The target is the outer-membrane lipoprotein LolB from a Gammaproteobacteria bacterium.

Target sequence: MSRLLVLCFVLTLSACVTKPPQSDESWRLIGKLSVRSESENLILGIDWRHTTDGNEIVLNGPLGLKVAEISTQGDKVLFNMGDQSYLLDEFEAPGISSNTQIRVPWLKLAGWVRSKSVAIIDEYPWRFEIIEMSAQGPVSMRLNHPELGFRLKVNRWDIQ

Starting binder: MKKSFLYELKEYILSRMREILEEVAEENPEFDVDELISAISERFLNPEEDPDSLTDEQWDELAYDIENKGESPADYYKRVVRGR

Folding the sequences together gives this model.
């Protein structure tokens, strides 16, 4: 009787210490995003909220200035920058390099940033790399295209 | 002829920051908006060093600047411009 109780106690302690990650869970990350091209570099804050309905991403500049918002739902991507809004799944996004289409793979990226281990994912034209892991998920990662590169460092995961 | 998306994003950030800082400068006559815009540009919008090579301390400084944990623009000016 007492040995059975000890076994149950040990099992419950193990469950409390190692909470398994859930598939299809909602999550939020807060961190820093560097964006690099041949001619431009910038560093922004990022607040990325993911649910089963899609993604809501806020990009921040210094002093907490909201610079842009990205909303995705299924295949549809809405991008807001000030008074300008773009529905990217309907036409080419303005302001990107002439004759070159660079489309961020938002649906795949949402899965890739929740990988359970360090990895390199090569899906032309993109290469995604997880550089560093924590108990809650990746904390340093890269996403590279021949003309555009991103580095993401996560300050905080909020998983529910 | 066409500008990259990143160039336009950078110009938008600078324009918005200038609007905010000009309002602050109306009540702070010693405040040099051009100097602060230059300092912000050097740190965030066209860094001379590869952002991937930044130390943890440098990243923590950028986190503080971006999260805006209640720091006034005047205090930010002193830290970024004067305290370098």
């Amino acid at each position: 009787m007492s040995r059975l109780l000890v076994l149950c106690f040990v099992l419950t302690l193990s469950a409390c210490v190692t909470k398994p990650p859930q598939s299809d869970e909602s999550w939020r990350l807060i961190g820093k995003l560097s964006v690099r091209s041949e001619s431009e570099n910038l560093i922004l804050g990022i607040d990325w909220r993911h649910t089963t309905d899609g993604n809501e991403i806020v990009l921040n500049g210094p002093l907490g200035l909201k610079v842009a918002e990205i909303s995705t739902q299924g295949d549809k991507v809405l991008f807001n920058m000030g008074d300008q809004s773009y529905l990217l799944d309907e036409f080419e996004a303005p302001g990107i390099s002439s004759n070159t289409q660079i489309r961020v793979p938002w649906l795949k990226l949402a899965g890739w940033v929740r990988s359970k281990s360090v990895a390199i994912i090569d899906e032309y034209p993109w290469r995604f790399e997880i550089i560093e892991m924590s108990a809650q998920g990746p904390v340093s990662m890269r996403l590279n295209h021949p003309e555009l590169g991103f580095r993401l460092k996560v300050n905080r995961w909020d998983i529910q | 002829m066409k500008k990259s998306f990143l160039y336009e994003l950078k110009e938008y950030i600078l324009s918005r920051m200038r609007e905010i800082l000009e309002e602050v400068a109306e009540e702070n006559p010693e405040f040099d908006v051009d100097e602060l815009i230059s300092a912000i540009s050097e740190r965030f919008l066209n860094p001379e060093e590869d952002p991937d090579s930044l130390t943890d301390e440098q990243w923590d400084e950028l986190a503080y600047d971006i999260e805006n944990k209640g720091e006034s623009p005047a205090d930010y000016y002193k830290r970024v411009v004067r305290g370098r």

Every structure and effect described here came from computational prediction of the interface, and none was measured.

## Variant 1: E49I

The substitution E49I replaced a binder loop glutamate that had no lasting contact with the target. Predicted affinity rose, and this variant became the baseline. I49 only grazed target R36 and N41, but binder N46 gained a backbone hydrogen bond to N41 as binder P47 lost its packing there. The benefit may have come from how the loop settled.

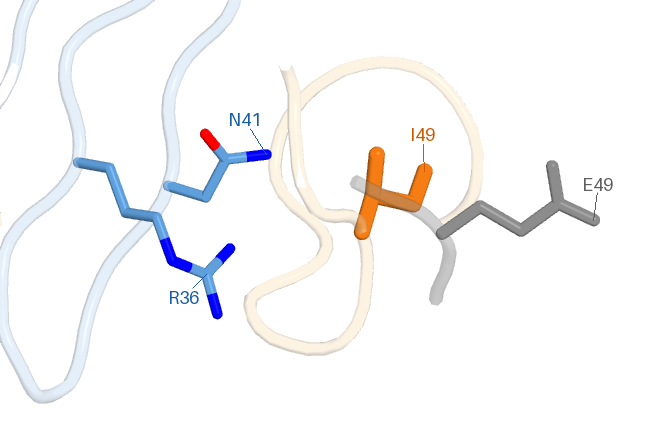
E49I near target R36 and N41, with the old side chain gray, the new one orange and target residues blue. The close-ups each come from a single predicted structure, whose polar contacts are dashed; the description keeps to bonds found in a majority of the models.

## Variant 2: D50N

D50N neutralized the next loop residue, which in this baseline only brushed target R36. Predicted affinity held steady, so the aspartate stayed. The asparagine made no consistent contact, and there was apparently little to lose in this pose.

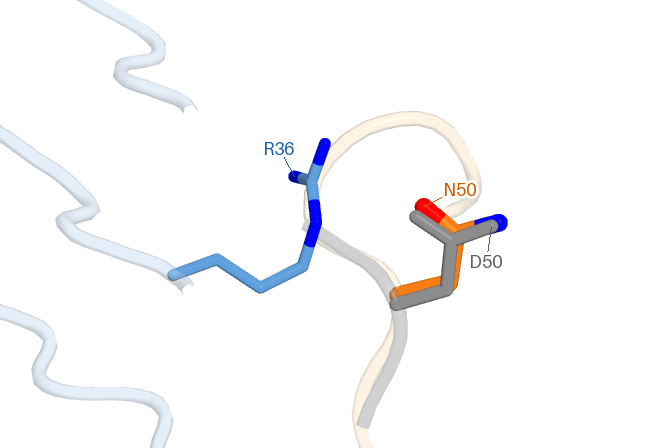
D50N beside target R36.

## Variant 3: D52S

In the same loop, D52S removed an aspartate that formed salt bridges with target R142 and R151. Predicted affinity fell. Serine hardly reached either arginine, probably because it is short and has no charge to pair with them.

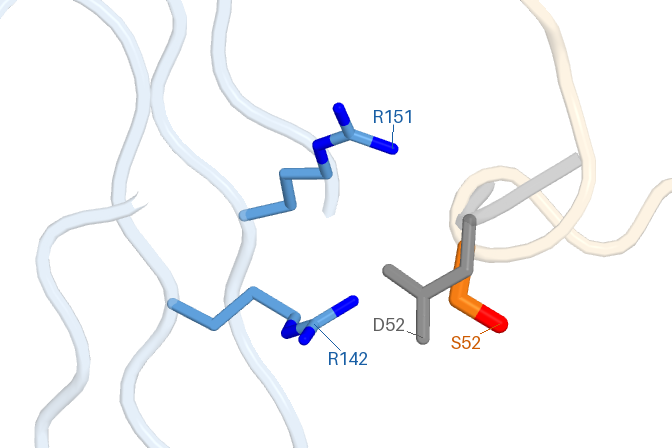
D52S with target R142 and R151.

## Variant 4: E8Q

E8Q changed a helix 1 glutamate that lightly touched target M81. There was essentially no change in predicted affinity, and the baseline stood. Glutamine made the same glancing contact, suggesting that this charge mattered little.

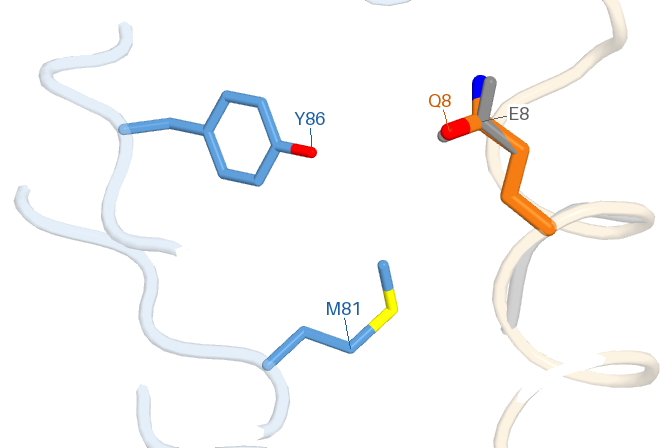
E8Q near target M81 and Y86.

## Variant 5: I66T

In helix 3, I66T replaced an isoleucine resting against target G45 and N60. Predicted affinity stayed about level, and isoleucine was retained. The smaller, more polar threonine lost N60 but kept G45, so its similarly branched shape may have been sufficient.

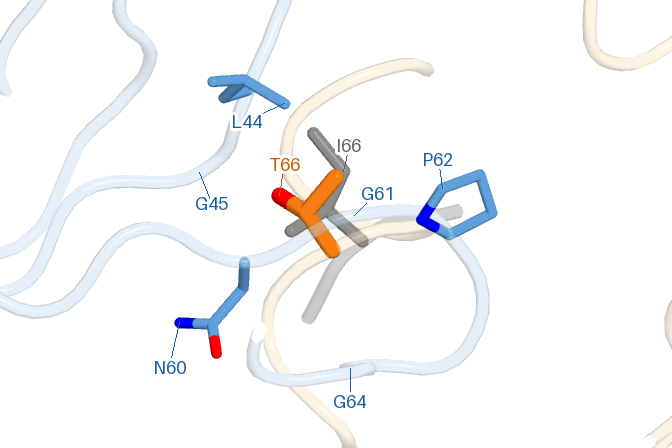
I66T among target L44, G45, N60, G61, P62 and G64.

## Variant 6: L45Y

L45Y put an aromatic ring in helix 2, where leucine had packed against target L42. This raised predicted affinity, and the substitution joined E49I in the baseline. Tyrosine still lay against L42, perhaps offering it a broader surface. Helix 1 also traded several packing contacts for a hydrogen bond from binder Y12 to the backbone of target G82, so part of the gain may have been indirect.

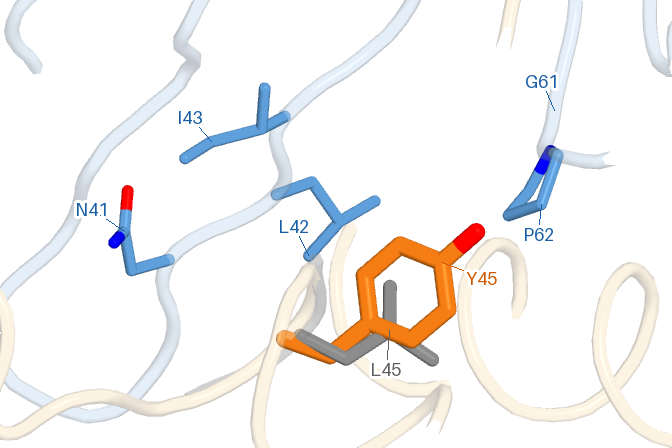
L45Y with target N41, L42, I43, G61 and P62.

## Variant 7: L9A

L9A trimmed a helix 1 leucine that contacted target L42 and M81. The result was a fall in predicted affinity. Alanine reached only M81, and nearby binder Y12 lost both its M81 packing and its hydrogen bond to target G82. Leucine's bulk likely filled this hydrophobic patch and helped position the tyrosine.

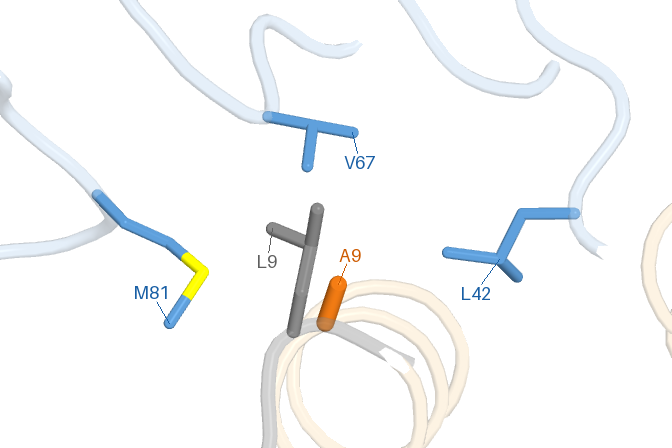
L9A facing target L42, V67 and M81.

## Variant 8: D50N

D50N was tried again on the baseline containing L45Y, where the loop aspartate formed a salt bridge with target R36. This time predicted affinity fell. Asparagine hydrogen bonded to R36, probably a weaker replacement for the charged pair. The cost of a substitution can thus depend on the design around it.

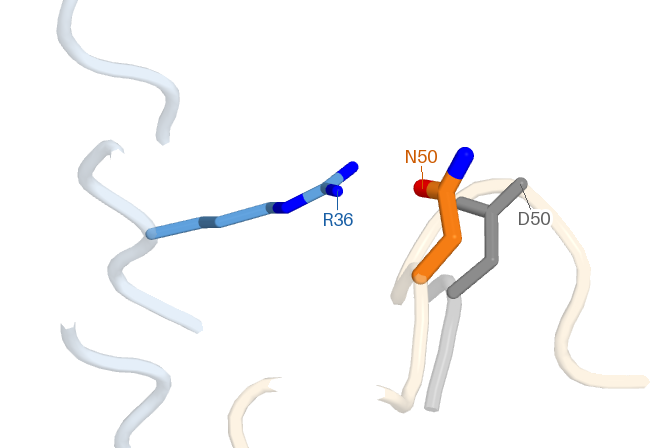
D50N next to target R36.

## Variant 9: D52R

D52R reversed the charge of the loop aspartate paired with target R142 and R151. Predicted affinity fell sharply. Both salt bridges disappeared, leaving only a faint contact with R151. Serine had merely removed the attraction, whereas arginine presumably added repulsion, which would explain the larger penalty.

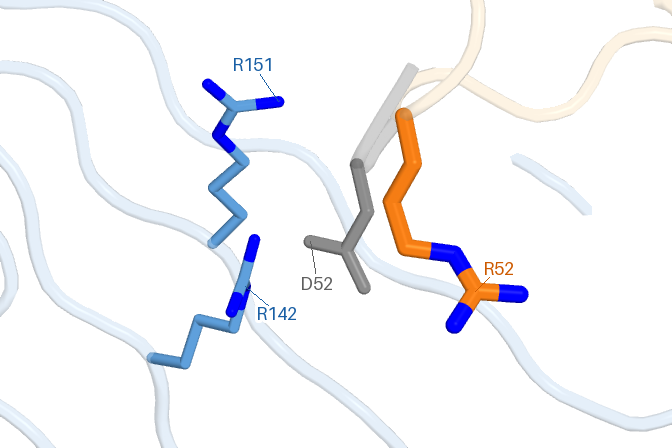
D52R opposite target R142 and R151.

## Variant 10: P51Q

P51Q replaced the loop proline that sat against target S34 and R36. A large fall in predicted affinity followed. Glutamine kept that packing and added hydrogen bonds to target S34 and N41, plus a backbone one to R151, but binder D52 lost its salt bridge to R151. Proline's rigidity may have held the aspartate in place, a role the extra hydrogen bonds could not fill.

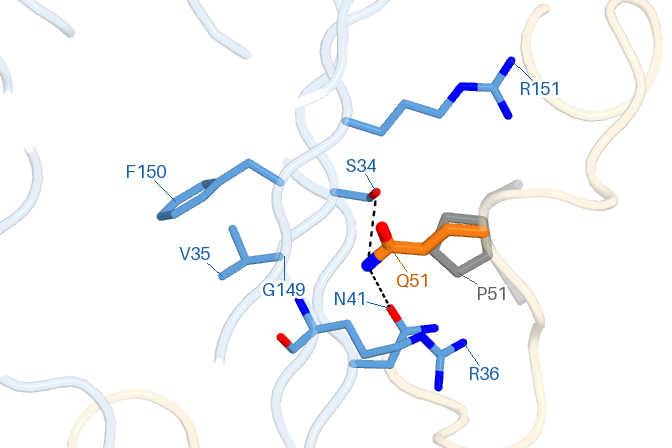
P51Q with target residues including S34, R36, N41 and R151.

## Variant 11: W59F

W59F shrank the helix 3 aromatic residue lying against target K32 and K153. Predicted affinity went down. Phenylalanine kept both lysines and also touched target L33, S34 and R151, while binder D52 again lost its R151 salt bridge and binder D56 gained one. The smaller ring possibly let the helix settle less favorably despite touching more residues.

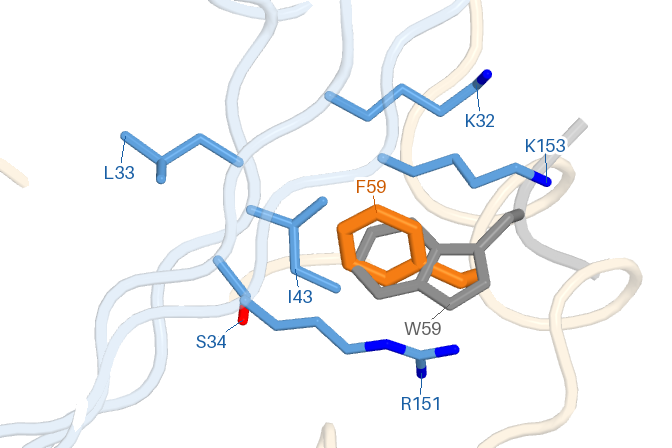
W59F among target K32, L33, S34, I43, R151 and K153.

## Variant 12: Y12I

Y12I removed a helix 1 tyrosine that covered target V67, M81 and G82 and hydrogen bonded to the G82 backbone. The substitution lowered predicted affinity. Isoleucine retained only M81, suggesting that hydrophobicity alone could not replace tyrosine's reach and hydrogen bonding.

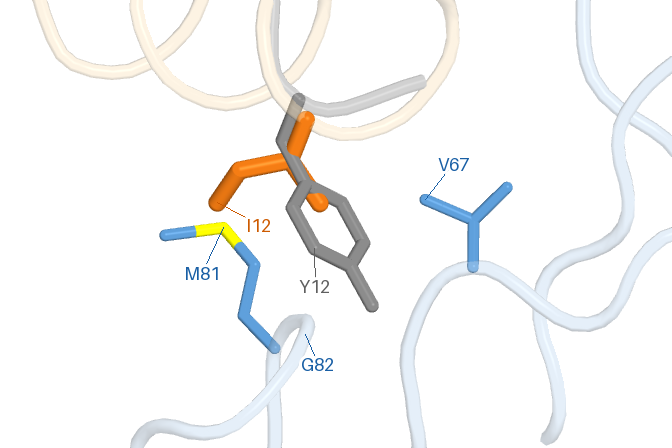
Y12I beside target V67, M81 and G82.

## Variant 13: E67K

E67K reversed the charge of a helix 3 glutamate that skimmed target I30 and N155. Predicted affinity dropped. Lysine found no stable partner. Positive charge may be unwelcome near target K32, but the contacts offered no clear explanation.

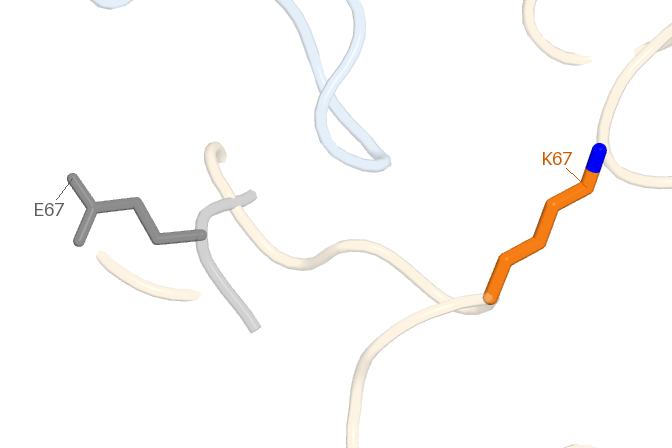
E67K with the old binder laid onto the new pose and no target residue close enough to draw.

## Variant 14: Y45R

Y45R put a charged side chain in place of the helix 2 tyrosine on target L42. Predicted affinity fell steeply. Arginine made no persistent contact, and the flanking backbone hydrogen bonds, binder F44 to target I43 and binder N46 to target N41, were lost. Leucine and tyrosine had both packed on L42, so a hydrophobic contact here probably anchored this stretch.

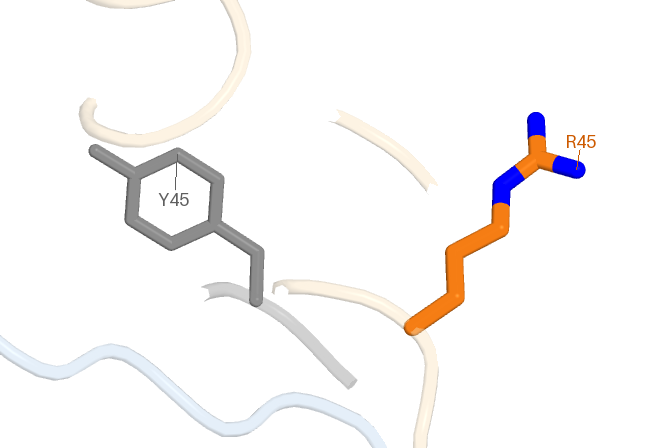
Y45R with the old binder overlaid on the new pose and no target residue near enough to show.

## Variant 15: E67D

E67D kept the charge but shortened the helix 3 glutamate at the edge of target I30 and N155. Predicted affinity declined. Aspartate formed a new salt bridge with target K32, while binder M17 lost contact with target L63. With both lysine and aspartate disfavored, length may have mattered along with charge, though the cause remained unclear.

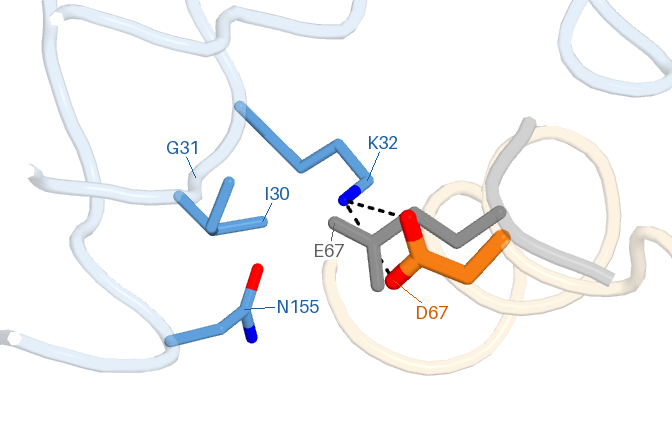
E67D near target I30, G31, K32 and N155.

## Variant 16: K10H

In helix 1, K10H replaced a lysine that formed a salt bridge with target E40 and leaned on target L42. The fall in predicted affinity was large. Histidine preserved the packing but offered E40 only a hydrogen bond. Being shorter and mostly uncharged at neutral pH, it likely could not match lysine's attraction.

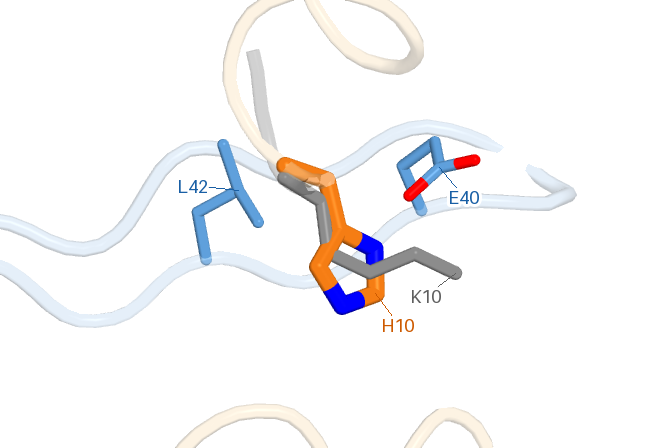
K10H with target E40 and L42.

## Variant 17: D56Y

D56Y replaced a helix 3 aspartate that paired with target K153 but sat close to the like charge of target E132. Predicted affinity fell. Tyrosine hydrogen bonded to E132 and packed against K153, but the salt bridge was gone, as were the backbone hydrogen bonds from binder F44 to target I43 and binder D65 to target L63. Those losses probably outweighed any relief from repulsion.

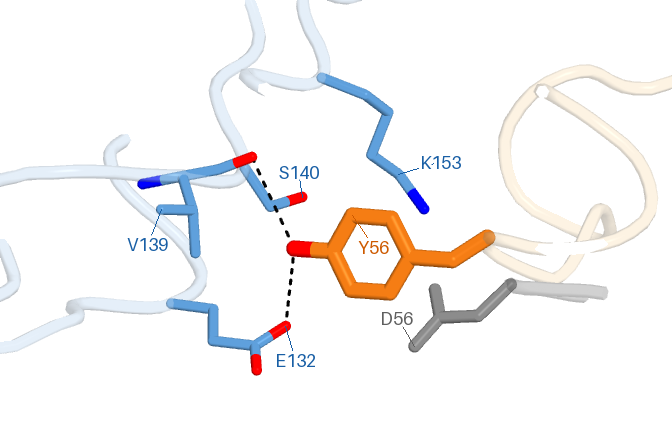
D56Y among target E132, V139, S140 and K153.

## What the predictions favor

The best design carried E49I and L45Y, which together raised predicted affinity far above that of the starting binder. Its interface was modelled with confidence.

Final binder: MKKSFLYELKEYILSRMREILEEVAEENPEFDVDELISAISERFYNPEIDPDSLTDEQWDELAYDIENKGESPADYYKRVVRGR

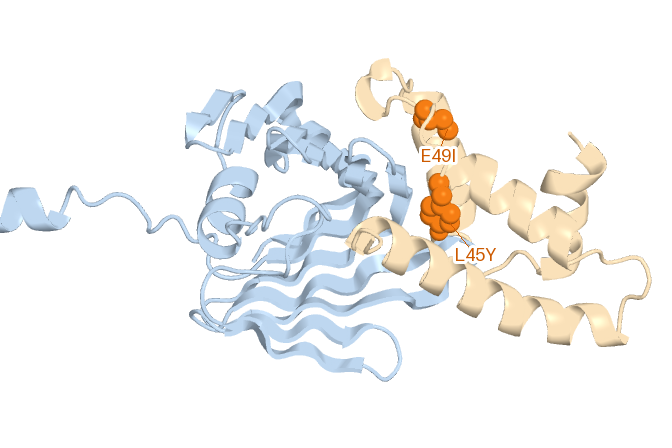
The final complex, with the target pale blue, the binder pale orange and the E49I and L45Y side chains as orange spheres.

The predictions favor substantial hydrophobic or aromatic side chains against target L42, V67 and M81: leucine at binder position 9 and tyrosine at 12 and 45. They also favor complementary charges, pairing binder K10 with target E40, binder D50 with target R36, binder D52 with target R142 and R151, and binder D56 with target K153.

In the binder loop, isoleucine is preferred at 49 and proline at 51, probably for their effect on its shape. Helix 3 does best with tryptophan at 59, against target K32 and K153, and glutamate at 67. Binder positions 8 and 66 each tolerated the one substitution tried.

The changes most to avoid are arginine at binder position 45 or 52, histidine at 10 and glutamine at 51, followed by shrinking the hydrophobic anchors or neutralizing the paired aspartates. In these models, new contacts did not make up for breaking an established salt bridge.